Side-chain changes in a minibinder for a short chain dehydrogenase

The starting design is a minibinder of 76 residues that sets three helices against its target, a short chain dehydrogenase from Bacteroidota. All structures and binding effects described here are computed, not measured.

Target sequence: MRKVALITGSAKRIGRAVALHLAQSGWDLALHFHHSETAAAELKKELKHINSRGTYRLFQADLNHVPDVESLISNVISVFAGLDLLVNNASVFQPGTIQDTSSMLLQRNLQVNFIAPFILTREFAIHADNGVIVNLVDTRVRKNSFSHAAYSLSKKVLWELTQMSAVELAPAFRVNAIAPGAVLPPEGKDETYLNTLAESTPLKEPAGLKPVLQSLSYILENENLTGQVLFCDSGEQLL

Starting design: MVTKKEIDDLYREWKAVLDAFEAKARETAGDKPLQVYGVLSEMEGPAADELKRLEAEADKIGEQLRFMYREYDAQQ

This is the structural model for those sequences.
């Protein structure tokens, strides 16, 4: 029986890498996207080349739209007859000090980065007998960020949700977080850019995608692990 | 090397785009502008097209700033 994973924001960057990794490991995938339909369709084709035995289905949902979020888990379960892993990866980032953060901007950051994961966690726990949840947070959750207050707070409360849900939903569910460092260069930059950033970290090595994928596999295999955050950031969070 | 002036200039640009988006949202949604993000994908017409454009531009500038902040912090 093949296990089923739902990955939010699956079409690009970390979400795409997670999808490829899980497909190679024999998972069936529910691939959530909002705007990136072309990239999501291309990902689905690539997954079939990597593992033609898997089932990969696209699920369009706007995580700013509460009804879309409330129906996503049940829609996935109706297609796959189950769900085993939820990866809350979809995220938005906007700058702004507290004084410059409008109510609309605040709500958008909280809705996508926290409220959607909260609702998906709730719906997963309601509609499935057991499962694993992995929340993508940020290496800087232990620090106060003054230039992007809403984003920082949204990731901190997602980390708090991780801990609370790990306790409440045990033993049926295990809930953990991964806190990546600088994983991928921005558009127009290459790996040299990541090496430059890495010089300021304790290990002086780029975080990269591989440690995130290794941490995901470790979470899946280690049934003793719940309520934890794995920092995949070359030690960045300690500075 | 990213400078504080470069960050501040781009931040000001982001703020202007965001303010334009929110002004258009209030103009379009009347007394319910806070809900625009949640229904924008379902909206149609010239006002919706402008809101989508402004949202995309604000997101683009925001992502540039995200990397610039990280780079600036790394220089400290």

On binder helix 1, Y11 and W14 cover the target loop around P95, while F21, E22 and A25 gather around target M104. Helix 2 meets the same methionine through L34 and Y37. On helix 3, E55 and D59 form salt bridges with target R108, R66 pairs with target D138, F67 rests on target P185, P186 and Y193, and R70 pairs with target E236. Each design below is made from the best one so far, called the parent, and compared with it.

When K15R and S41Q are put into the binder, predicted affinity falls. In the parent, K15 lies against target D100, and S41 on helix 2 just grazes target H34 and D62. Both replacements are larger, but the variant cannot be placed reliably on the target, so its contacts offer no explanation. Neither change is kept.

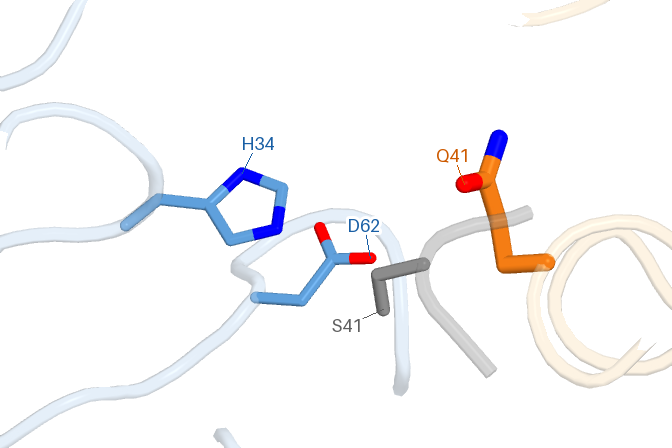
S41Q near target H34 and D62, with the variant laid onto the parent's pose; the old side chain is gray, the new one orange and the target's residues blue. Here and below, any dashes link polar atoms that lie close in one sampled model; the description keeps to bonds found in a majority of the models.

With R66L and E71N, both on helix 3, predicted binding moves downward. Leucine keeps the arginine's contact with target F93 but cannot reproduce its salt bridge to D138 or its hydrogen bond to Y151. N71 settles against target L197, which the glutamate only brushed. The lost polar bonds are the likelier cause, though the two changes are not separated, and the parent stays.

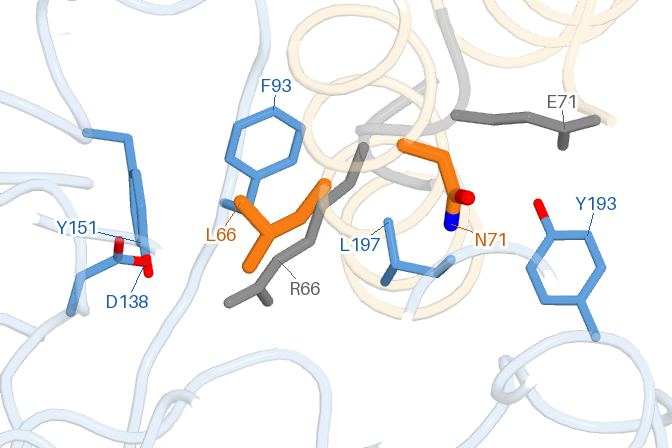
R66L and E71N with target F93, D138, Y151, Y193 and L197.

Introducing F67I into the binder lowers its predicted affinity. The phenylalanine spans target P185, P186 and Y193, and its backbone hydrogen bonds to Y193; isoleucine retains only P186. Flat aromatic rings stack well on prolines, and a shorter, branched side chain probably cannot cover this surface. F67 remains.

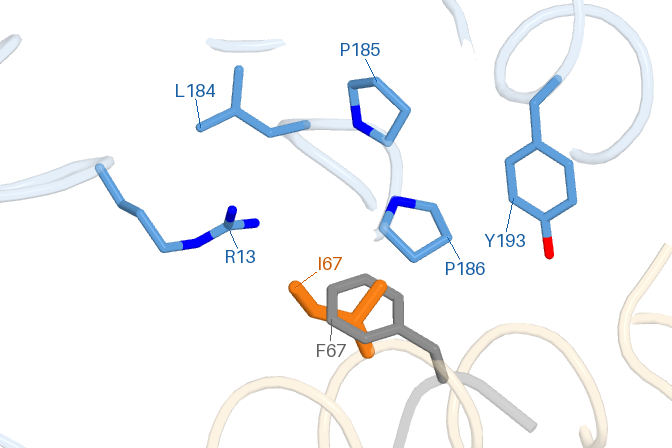
F67I beside target L184, P185, P186 and Y193.

Engineered into the parent, Y37F loosens modelled binding. The tyrosine on helix 2 lies against target N64, M104 and R108, whereas phenylalanine holds no lasting contact, and helix 1 also loses some of its hold. Only a hydroxyl has been removed, which suggests that it helps seat the ring in these partly polar surroundings, although no hydrogen bond to it is seen. The change is dropped.

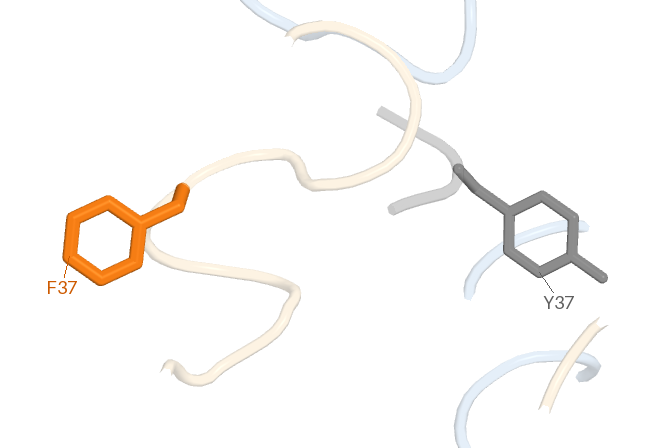
Y37F, with the parent laid onto the variant's pose.

The binder with E22I and R70K is predicted to be far weaker than the parent. E22 hydrogen bonds to target S102 and touches M104, while R70 lies along target A182 and L197 and pairs with E236. An isoleucine side chain cannot hydrogen bond, and lysine keeps arginine's charge with less reach. Either could matter, but the variant has no dependable placement from which to judge, and both changes are set aside.

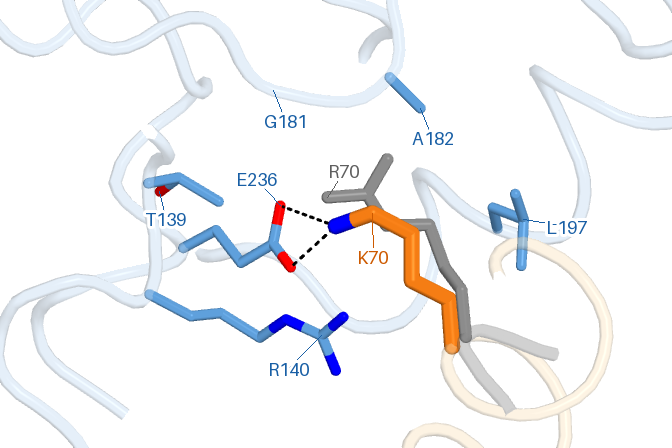
R70K among target R140, A182, L197 and E236.

Next come G62A and E71W, and predicted affinity improves. On helix 3, G62 scarcely reaches target F93 and P95, but alanine fits against F93 and Q94; it also favors a helix more than glycine does. Tryptophan spreads over target Y193, T196 and L197, where glutamate made only glancing contact. Both add nonpolar packing, so either may account for the gain. This design becomes the parent.

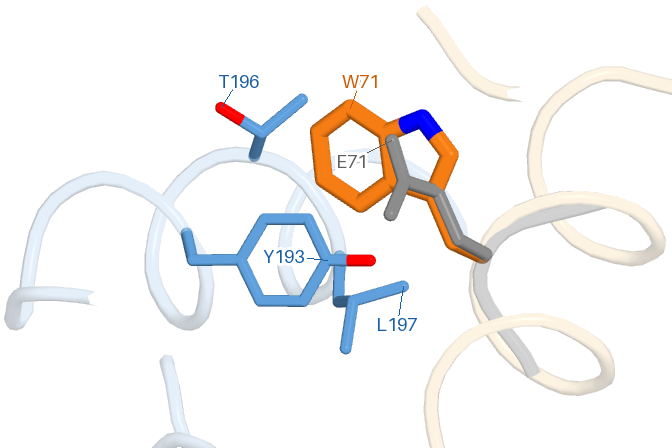
E71W against target Y193, T196 and L197.

When L18Q and E42T go into the binder, predicted affinity rises. Glutamine on helix 1 rests on target L105, as leucine did. On helix 2, E42 skimmed target H65, and threonine has no regular partner. A few helix 1 contacts are even lost, including the hydrogen bond from W14 to target Q94, so the contacts do not explain the result. Both changes are carried forward.

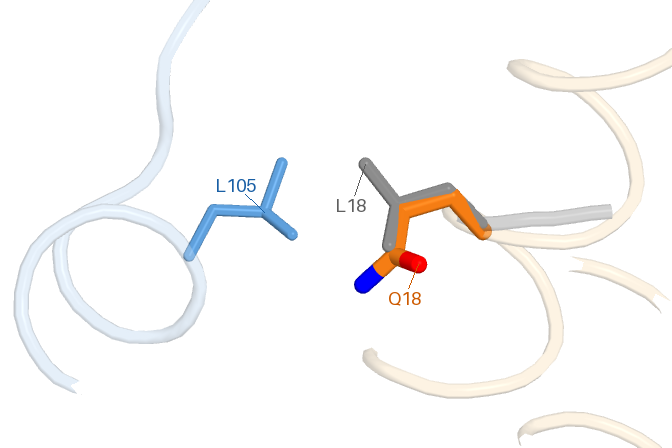
L18Q next to target L105.

For E55K and R66S, the direction of predicted binding is steeply downward. E55 forms a salt bridge with target R108, and lysine replaces that attraction with a positive charge beside another. Serine still touches target F93 but gives up the hydrogen bond that R66 made to target Y151. Charge repulsion plausibly compounds the loss of the long arginine, though their shares are unknown. The parent is retained.

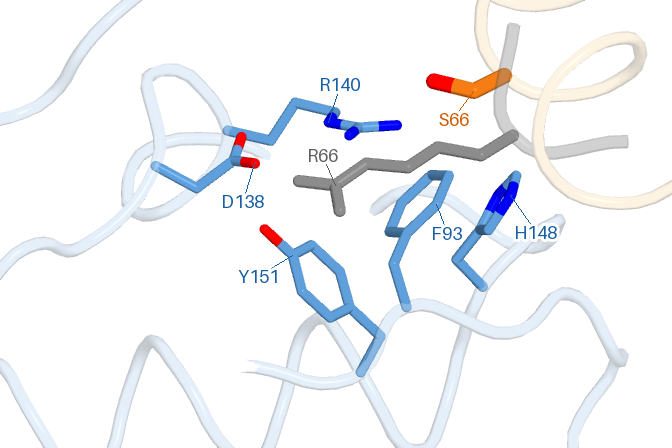
R66S with target F93, D138, R140, H148 and Y151.

Introducing K24L keeps predicted affinity about where it was. Neither lysine nor leucine at this helix 1 position stays in contact with the target, so the added hydrophobic surface presumably has nothing there to bury itself against. The change is not taken up.

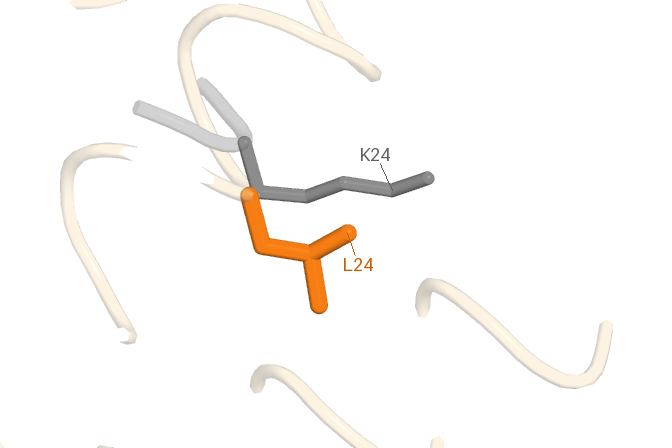
K24L, with no target residue close enough to be drawn.

Built into the parent, Y37N and G38H loosen computed binding. Asparagine only grazes target N64 and Q107, giving up the tyrosine's packing on M104 and R108. The backbone of G38 hydrogen bonds to target H65, which the new histidine hardly meets. Nearby, binder L34 loses target S103 and M104, suggesting that this stretch of helix 2 sits differently. Both changes are discarded.

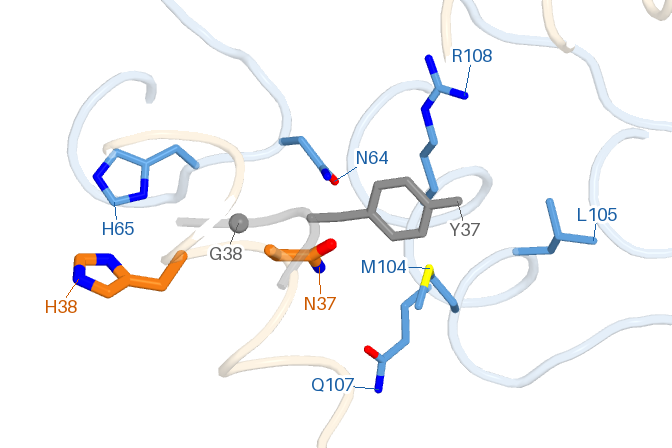
Y37N and G38H near target N64, H65, M104, Q107 and R108.

The binder with S41E and A74E is expected to bind more weakly than the parent. S41 hydrogen bonds to target D62 in this parent, and glutamate leaves that acidic partner for target H34 and H35. Near the end of helix 3, where alanine hardly reached the target, E74 gains a hydrogen bond to target S200 but sits close to E236. Placing acids near acids may outweigh the new bonds. Neither change is kept.

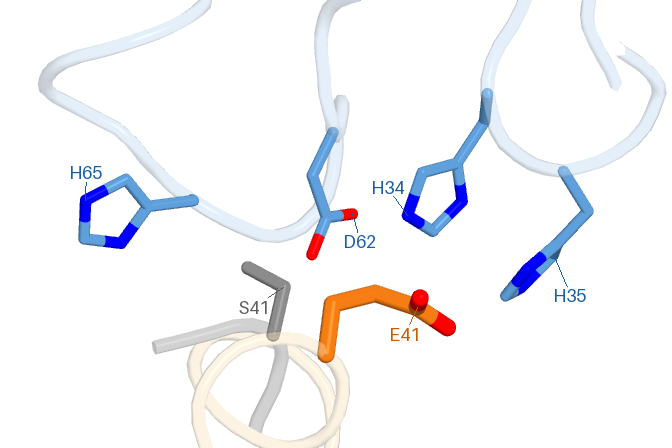
S41E with target H34, H35, D62 and H65.

The next design carries Y37E and R70W, and predicted affinity worsens. Glutamate touches target V66 in place of the tyrosine's M104 and R108, and binder G38 loses its backbone bond to target H65. Tryptophan keeps the arginine's packing, extends it to target T139 and R140, and trades the E236 salt bridge for a hydrogen bond. Since every replacement of Y37 has accompanied a decline, Y37E is the stronger suspect. The parent stands.

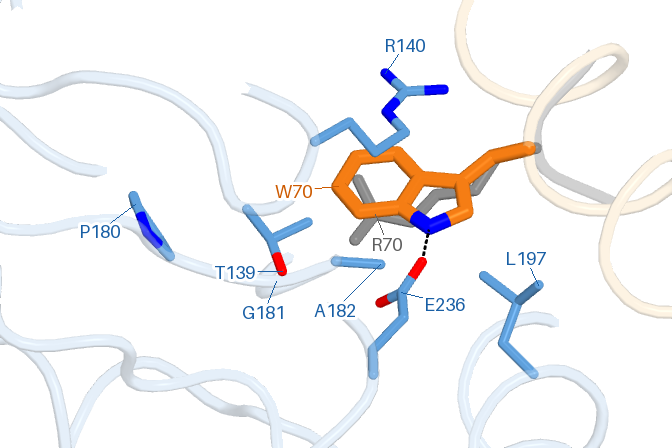
R70W among target T139, R140, G181, A182, L197 and E236.

When L34T and R70F are put into the binder, predicted affinity holds. Threonine keeps the leucine's contacts with target S103 and M104 and adds a hydrogen bond to Q107. Phenylalanine gives up the salt bridge to target E236 but covers the same target residues as tryptophan did. That bridge therefore seems replaceable, although broader packing or the threonine may be making up for its loss. With no clear gain, the parent is unchanged.

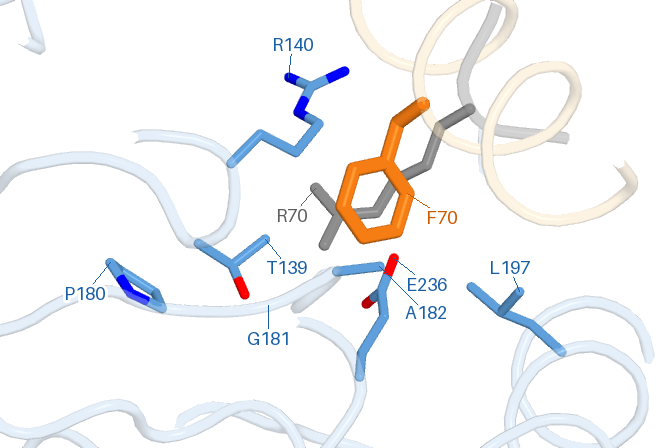
R70F among target T139, R140, G181, A182, L197 and E236.

With P33A, predicted binding moves upward. Proline and alanine alike only brush target M104, so direct contact does not account for the improvement. Alanine frees the backbone from the proline ring and may let helix 2 settle more comfortably, but that is an inference. This design becomes the parent.

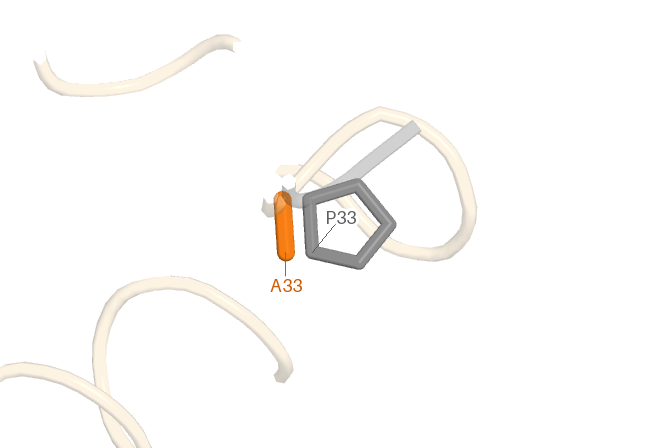
P33A, with no target residue near enough to be shown.

Introducing D19N and W71E leaves predicted affinity about the same. Position 19 on helix 1 has no lasting target contact with either side chain. The restored glutamate at 71 keeps target Y193 and loses T196. This hints that the tryptophan is dispensable and that G62A mattered in their shared gain, though neither has been tested alone. The parent is kept.

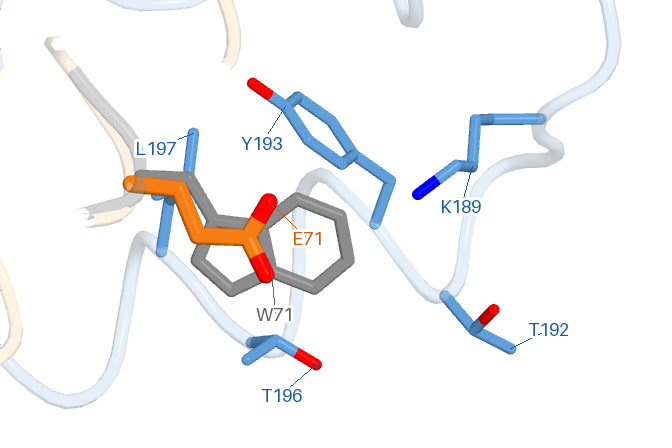
W71E with target K189, T192, Y193, T196 and L197.

The best design overall carries L18Q, P33A, E42T, G62A and E71W. It is predicted to bind far better than the starting design, and its interface is modelled with confidence.

Final design: MVTKKEIDDLYREWKAVQDAFEAKARETAGDKALQVYGVLSTMEGPAADELKRLEAEADKIAEQLRFMYRWYDAQQ

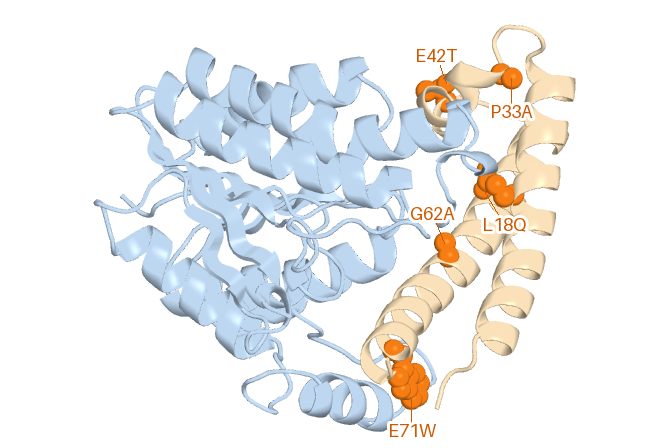
The whole final complex, with the target in pale blue, the binder in pale orange and the side chains that differ from the start as orange spheres.

The predictions favor a binder that covers the target's nonpolar patches and matches the charges beside them. Binder Y11, W14, L65 and Y69 surround target P95, and F21, E22, A25 and L34 surround target M104, though most of these positions were never varied. The clearest preferences are for tyrosine at binder position 37, against target M104 and R108, and phenylalanine at 67, against target P186 and Y193. Alanine is favored over proline at 33.

Paired changes give more tentative support to an acid at binder position 55, joining D59 opposite target R108, and to arginine at 66 for target D138 and Y151. They also point to keeping the binder's E22, the small G38, S41 and A62, and Q18 together with T42. There appears to be more freedom at 19, 24 and 71, and threonine at 34 with phenylalanine at 70 is tolerated. The predictions argue against trimming the aromatic side chains at 37 and 67, removing the polar partners of target S102 and Y151, placing a positive charge beside target R108, or adding acids near target D62 and E236.